Scientist: The target is an antibiotic biosynthesis monooxygenase from Actinomycetes.

Target sequence: MSDRKSVMIRRYRMEGSMDELMRTVDVQFARQIEAMGGGASAAAVQVPPGIVSYQAVRTGPDTLLTITVFESAVHLERAQQGARQIRESLAAFAVEEVDTISGEVVISRATSAALDPVRP

Starting minibinder: DRRRRRERRRRAYEKFIKKFAKKLRKVIRRLRRRIRRVRDEDGRRRKDRKIKFALHAFLIAQDMAFALPVDNDDDDNAERLAAFFVNFLKSLIR

In silico complex, binder last:
């Protein structure tokens, strides 16, 4: 039960170019993955260990959300703990998440198409 | 023993998060001071927008940054990740 996959959905409101932001985040993911797995790793991992999948979704002209599926509730708890530790620092610039929703995954289905990167 | 390994990993993760948060707070305080020293209002707005952009990029990526396993063998990975995010913020605000 407690080892089931978990999901975190975070909503954000931001000003500026959403396309530039998404490209910047995507580049940063690639750099992080390369730095952590590029040496002895046998597989090209598109997400860090502990994450099953990650999607950033544009929901309006200045709104977006992220959907992160974690391998377990422990990984979700780590992400929540990390967010709590830095929340005050981010709020100082009025940059914070609008809303969060989390839960246990009880039905999971996908095709291999879920692994295809977004093309410009 | 599996329970003892779990406890060690949890404590290592707590140390990593505290260390990362401390580094981030120092960077944030420095950036706020730099904005306050800019006398030109347009220059202050531009720098503020750049900082907010970089912080939004971090917010969107935070779940991936904090989900990573951290234990005695992975301390270097955790520090590299924290340094990467801090340097990323600095490069955007230059």
């Amino acid at each position: 039960m407690s080892d089931r996959k978990s999901v975190m959905i975070r909503r954000y409101r931001m000003e500026g170019s959403m396309d530039e932001l998404m490209r910047t985040v995507d580049v940063q993911f690639a750099r992080q993955i390369e730095a952590m797995g590029g040496g002895a790793s046998a597989a090209a991992v598109q997400v860090p260990p502990g994450i099953v999948s990650y999607q950033a979704v544009r929901t309006g002209p200045d709104t977006l959300l992220t959907i992160t599926v974690f391998e377990s509730a422990v990984h979700l708890e780590r992400a929540q703990q990390g967010a709590r530790q830095i929340r005050e620092s981010l709020a100082a610039f009025a940059v914070e998440e609008v809303d969060t929703i989390s839960g246990e995954v009880v039905i999971s289905r996908a095709t291999s198409a879920a692994l295809d990167p977004v093309r410009p | 023993d599996r329970r003892r390994r779990r406890e060690r990993r949890r404590r290592a993760y707590e140390k990593f998060i505290k260390k990362f948060a401390k580094k981030l707070r120092k960077v944030i305080r420095r950036l706020r001071r730099r904005i306050r020293r800019v006398r030109d209002e347009d220059g202050r707005r531009r720098k503020d927008r750049k900082i907010k952009f970089a912080l939004h990029a971090f917010l969107i990526a935070q779940d991936m940054a904090f989900a990573l396993p951290v234990d005695n063998d992975d301390d270097d990975n955790a520090e590299r990740l924290a340094a990467f995010f801090v340097n990323f913020l600095k490069s955007l605000i230059r």

All structures and binding effects here are computed, not measured.

What happens with F58Y and D63V in the binder's second helix?

Colleague: The mutant ranks far worse, with no reliable placement on the target. Binder Phe58 originally rests against target Ile86, while binder Asp63 forms a salt bridge with target Arg10 and a hydrogen bond with Thr68. Valine can make neither bond, a plausible cause, although tyrosine's added hydroxyl could contribute. The starting sequence remains the working design.

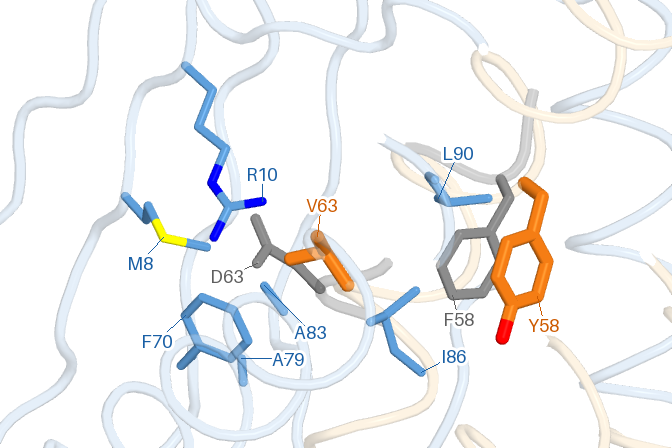
F58Y and D63V near target Arg10, Phe70 and Ile86, with old side chains gray, new ones orange and target residues blue. Throughout, dashed lines are the polar contacts of just the one model drawn; only those that persist from model to model count as bonds in the text.

Scientist: What about I51T, earlier in that helix?

Colleague: It is predicted to bind better and becomes the working design. Threonine is smaller and more polar than isoleucine but keeps the contact with target Phe93, and binder Ile28 now reaches target Leu90. The helices may settle differently, though the contacts offer no clear explanation.

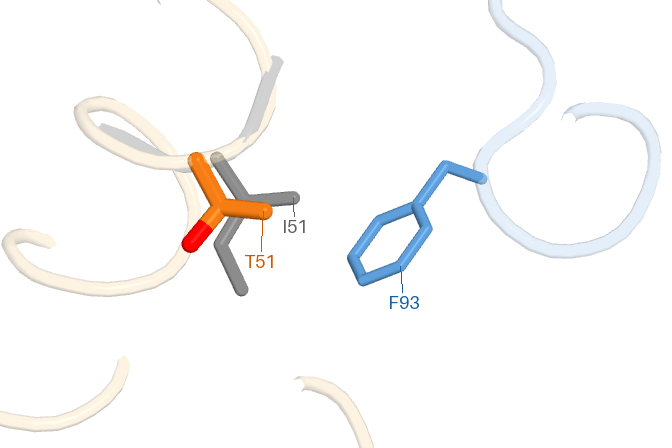
I51T beside target Phe93.

Scientist: And F58S?

Colleague: That is a predicted loss, so Phe58 stays. Its ring lies against target Ile86, whereas serine has no lasting contact. Binder Lys52 and Leu59 also lose touch with target Val95, suggesting that the ring helps seat the helix.

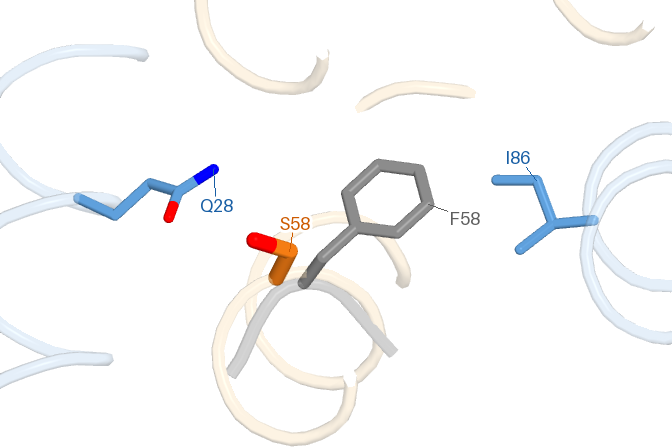
F58S with target Gln28 and Ile86.

Scientist: How does T51D fare?

Colleague: It is expected to be a much weaker binder and is dropped. The model cannot settle on a bound arrangement. Isoleucine and threonine both offer target Phe93 some nonpolar surface, and a charged carboxylate is probably costly beside that ring.

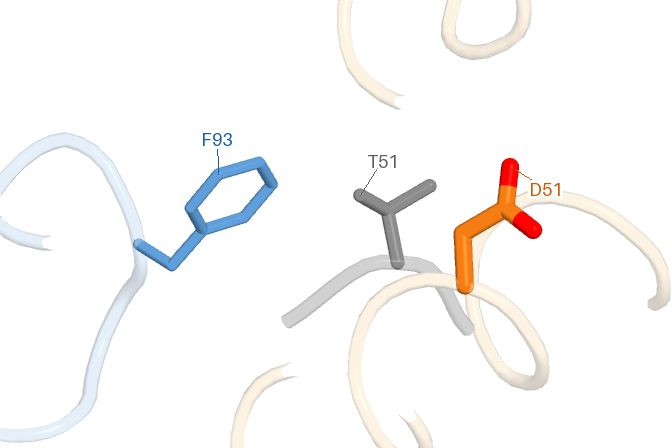
T51D next to target Phe93.

Scientist: Suppose Q62D is combined with F84S, in the binder's third helix.

Colleague: The predicted loss is large, and no dependable complex emerges, so neither is kept. In the working design, binder Gln62 hydrogen-bonds to target Tyr12 and touches Arg10, Ala83 and Ile86. Binder Phe84 covers target Phe29, Gln32 and Met36. Both replacements are shorter and one adds charge, so either could be responsible.

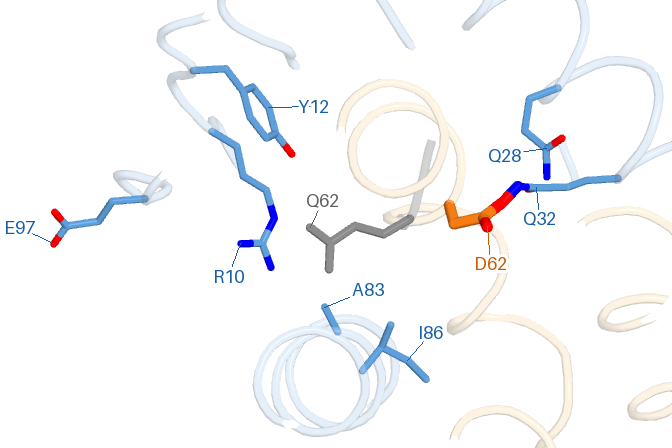
Q62D among target Arg10, Tyr12, Ala83 and Ile86.

Scientist: What does D63S do alone?

Colleague: It ranks far worse, and Asp63 is retained. Serine still hydrogen-bonds to target Arg10, but the salt bridge goes, along with the bond to target Thr68 and the contact with Phe70. With valine also faring badly in its paired mutant, this site seems to need aspartate's charge and hydrogen bonding together.

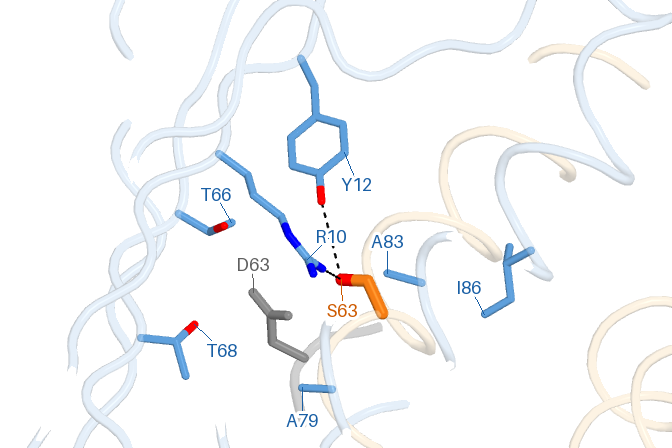
D63S near target Arg10, Tyr12 and Thr68.

Scientist: How about F66L with A67E, where the second helix runs into a loop?

Colleague: The pair is predicted to bind worse and is set aside. Binder Leu66 keeps phenylalanine's contact with target Ile86 but loses Gly82. Binder Glu67 forms a salt bridge with target Arg78, giving up alanine's fit against Ile51 and Phe70. The new charge pair apparently cannot repay the lost packing.

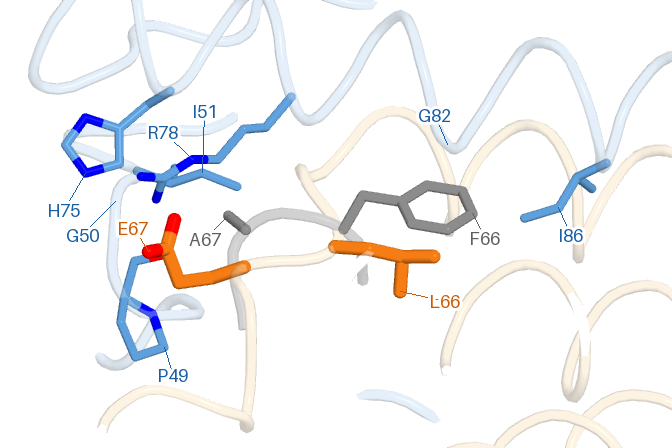
F66L and A67E with target Ile51, Arg78, Gly82 and Ile86.

Scientist: And L59H together with Q62L?

Colleague: This mutant ranks worse, leaving the working design unchanged. Binder His59 still touches target Tyr12 and Leu90, but lacks leucine's contacts with Val95 and Glu96 and its backbone hydrogen bond to Tyr12. Binder Leu62 touches only target Ile86 and cannot reproduce glutamine's bond to Tyr12. Both mutations may loosen the hold around that tyrosine.

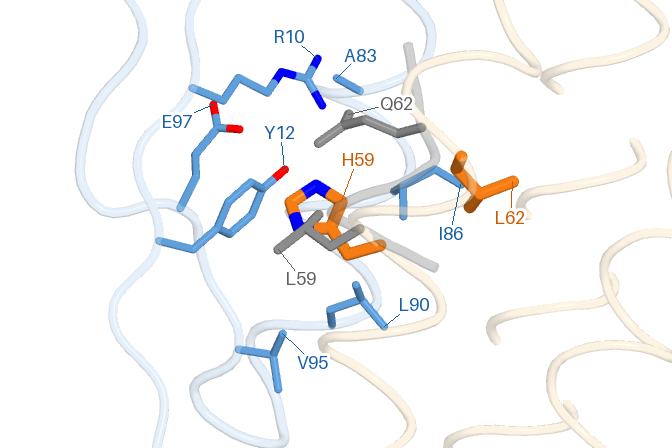
L59H and Q62L around target Tyr12, Ile86, Leu90 and Val95.

Scientist: What is the effect of I60E, midway along the second helix?

Colleague: Predicted binding is far worse, so isoleucine stays. It fills a hydrophobic pocket formed by target Tyr12, Leu21, Met22, Val25 and Leu64. Glutamate hydrogen-bonds to target Tyr54 but loses Leu21, Met22 and Leu64. That bond probably cannot pay for burying a charge.

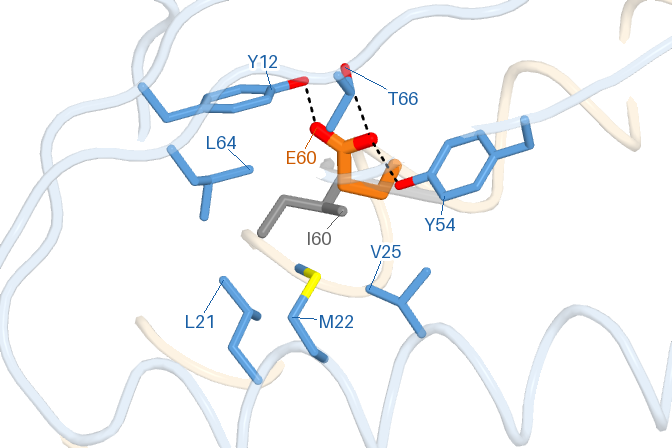
I60E amid target Tyr12, Leu21, Val25, Tyr54 and Leu64.

Scientist: What if Q62A accompanies F66L?

Colleague: A weaker binder is expected, and both are discarded. Binder Ala62 only grazes target Ile86, losing glutamine's hydrogen bond to Tyr12 and its contacts with Arg10 and Ala83. Binder Leu66 still meets target Gly82 and Ile86 and adds Ala83. That points toward the alanine, without isolating it.

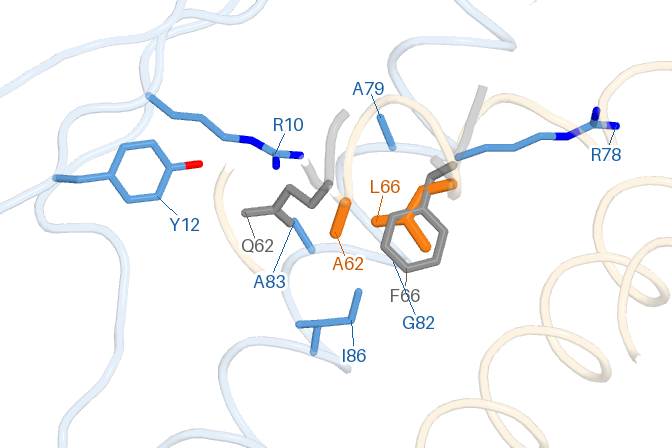
Q62A and F66L near target Arg10, Tyr12, Gly82 and Ile86.

Scientist: How do H56L, in the second helix, and F84N turn out?

Colleague: They give a predicted gain, and both enter the working design. Binder Leu56 gives up histidine's hydrogen bond to the backbone of target Arg13, but keeps Met14 and Val95 and adds Tyr12 and Leu21. Leucine plausibly suits that greasy patch. Binder Asn84 leaves phenylalanine's partners for target Arg31 and Ala35. The credit cannot be divided, but an aromatic ring at binder position 84 appears dispensable here.

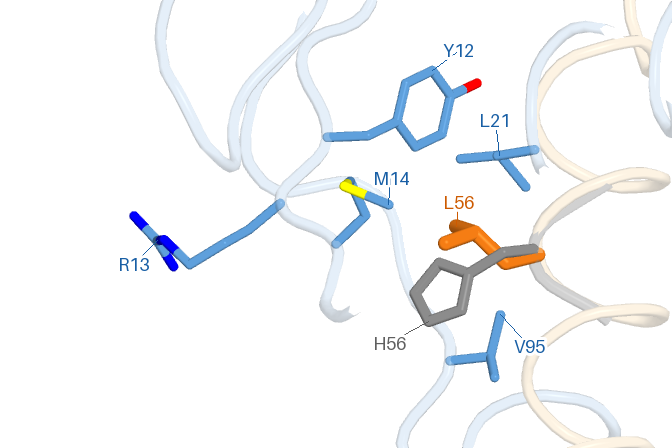
H56L with target Tyr12, Arg13, Met14, Leu21 and Val95.

Scientist: What about T51W and M64L, at opposite ends of that second helix?

Colleague: The mutant ranks far worse and is not adopted. Binder Trp51 still touches target Phe93, but binder Ile35 no longer does, perhaps displaced by the bulky ring. Binder Leu64 keeps methionine's contacts with target Phe29, Pro48, Ile51 and Tyr54, losing Val47. These modest shifts do not fully explain so large a drop.

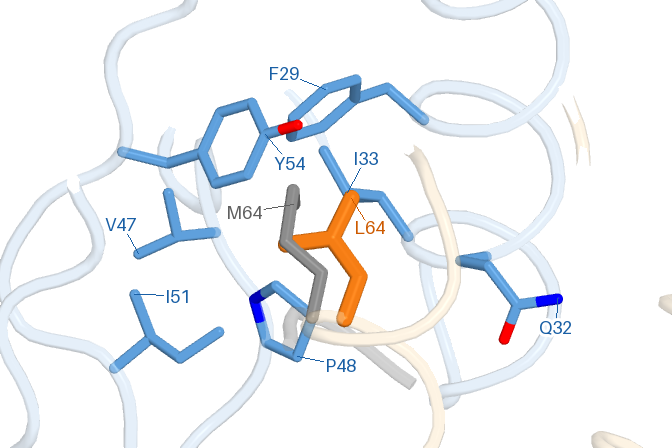
M64L among target Phe29, Val47, Pro48, Ile51 and Tyr54.

Scientist: And F66L with A67P?

Colleague: That is a large predicted loss, so neither carries forward. Binder Leu66 makes no consistent contact, where phenylalanine meets target Gly82 and Ile86. Binder Pro67 leaves target Ile51 and Phe70 and merely brushes His75, Arg78 and Ala79. Proline's rigid backbone may redirect the loop. Every mutant carrying F66L has ranked worse, but always with a partner mutation.

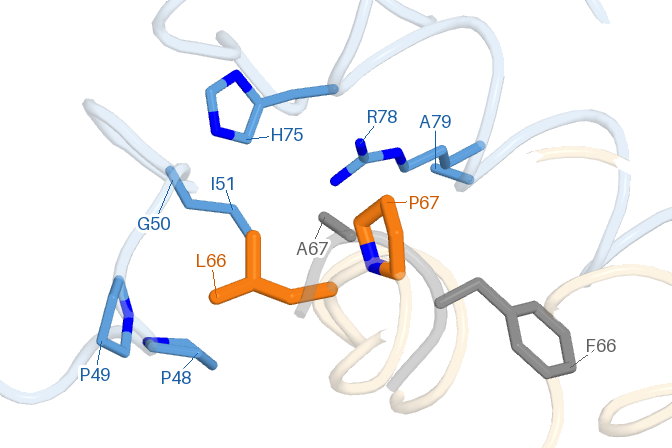
F66L and A67P near target Ile51, His75, Arg78 and Ala79.

Scientist: What comes of A21S, in the first helix, with V70M in the loop?

Colleague: A stronger binder is expected, and this becomes the working design. Binder Ser21 preserves alanine's contact with target Gln85 and adds a hydrogen bond to it. Binder Met70, like valine, scarcely reaches target Arg78. Serine offers the clearer explanation, although neither mutation appears alone.

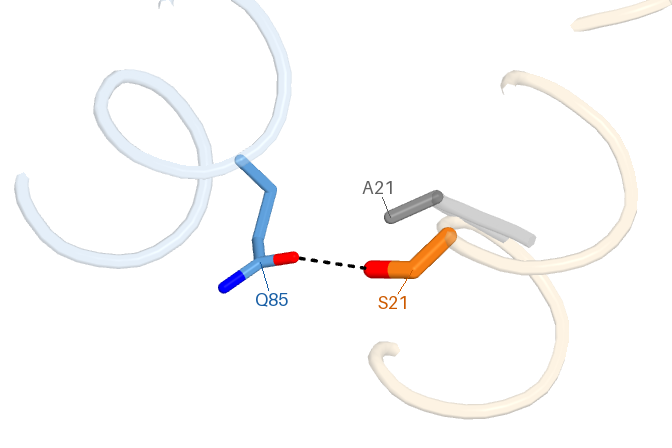
A21S beside target Gln85.

Scientist: How about L24E, in the first helix, with I60G?

Colleague: They are predicted to bind far worse, with no trustworthy docking, and are rejected. Binder Leu24 normally lies against target Ile86 and Ser89, where a charge may fit poorly. Glycine removes the side chain that fills the pocket around target Leu21 and Val25, and tends to destabilize helices. Either could account for the result.

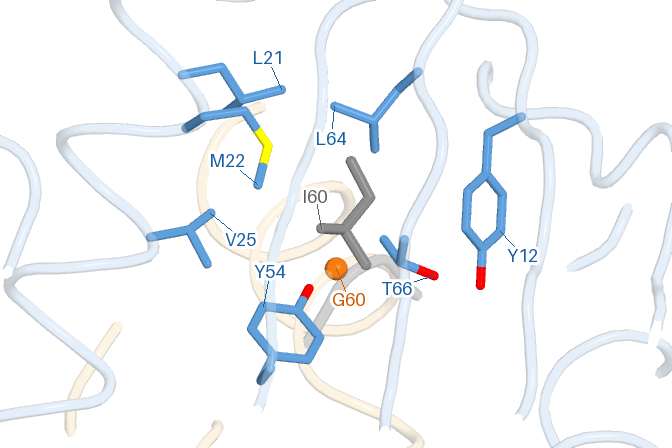
I60G with target Tyr12, Leu21, Val25 and Leu64.

Scientist: What does F85N do in the third helix?

Colleague: It ranks worse, so Phe85 remains. The ring only skims target Gln28, Gln32 and Ile86, while asparagine hydrogen-bonds to Gln32. However, binder Leu59 loses target Leu90 and binder Gln62 loses target Arg10. Phenylalanine may support the binder's own fold, which these contacts cannot establish.

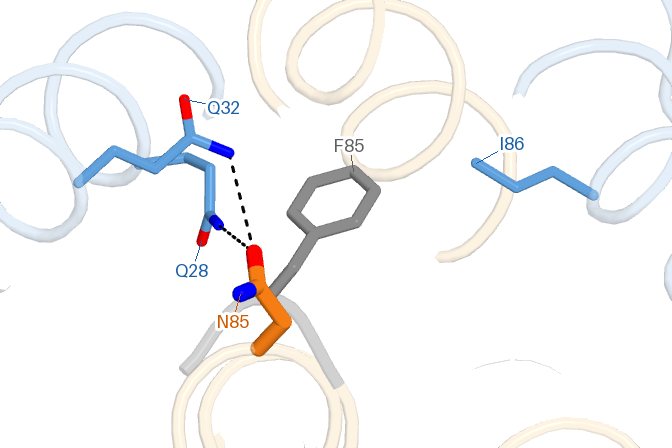
F85N near target Gln28, Gln32 and Ile86.

Scientist: And A57I, in the second helix?

Colleague: The predicted loss is large, and alanine stays. It touches target Thr24, while isoleucine also reaches Leu21 and Val25. Yet across the interface, binder Ser21 loses its bond to target Gln85, and binder Leu24 and Ile28 lose target Ser89 and Leu90. The extra bulk probably pushes the binder out of position.

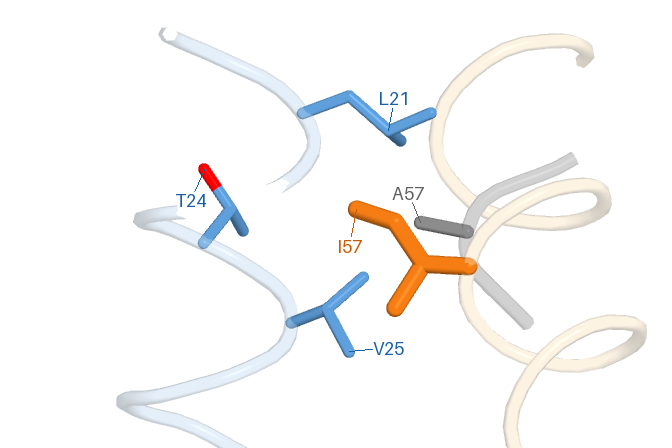
A57I against target Leu21, Thr24 and Val25.

Scientist: Which design is best overall?

Colleague: The working design with A21S, I51T, H56L, V70M and F84N. It ranks far better than the start, and its interface is predicted with confidence.

Final sequence: DRRRRRERRRRAYEKFIKKFSKKLRKVIRRLRRRIRRVRDEDGRRRKDRKTKFALLAFLIAQDMAFALPMDNDDDDNAERLAANFVNFLKSLIR

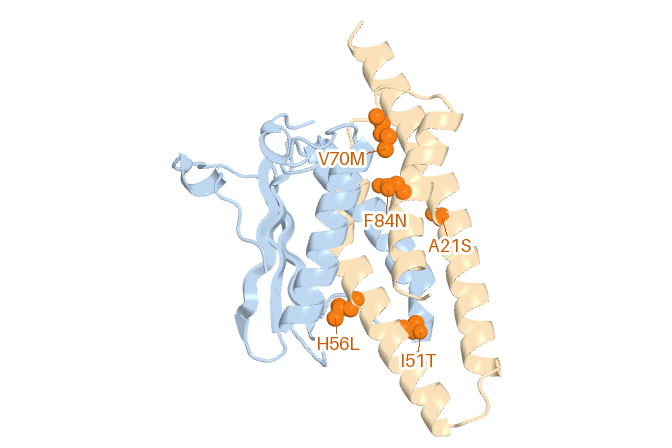
The final complex, with the target pale blue, the binder pale orange and side chains that differ from the start as orange spheres.

Scientist: What does this target want from a binder?

Colleague: The predictions favor a mostly hydrophobic second helix with a well-placed charge. Binder Ile60 fills the pocket at target Tyr12, Leu21 and Val25, Phe58 covers target Ile86, and Asp63 pairs with target Arg10 and Thr68. Position 57 is best kept small, and position 51 favors a compact, uncharged threonine beside target Phe93. Phe85 is worth keeping despite its light contact.

Paired mutations give less certain support for leucines at binder positions 24, 56 and 59, glutamine at 62, methionine at 64, phenylalanine at 66, alanine at 67, and serine at 21 facing target Gln85.

The predictions disfavor charges against hydrophobic patches, removing Asp63's carboxylate, adding bulk at tight sites, and trading good packing for an isolated polar bond.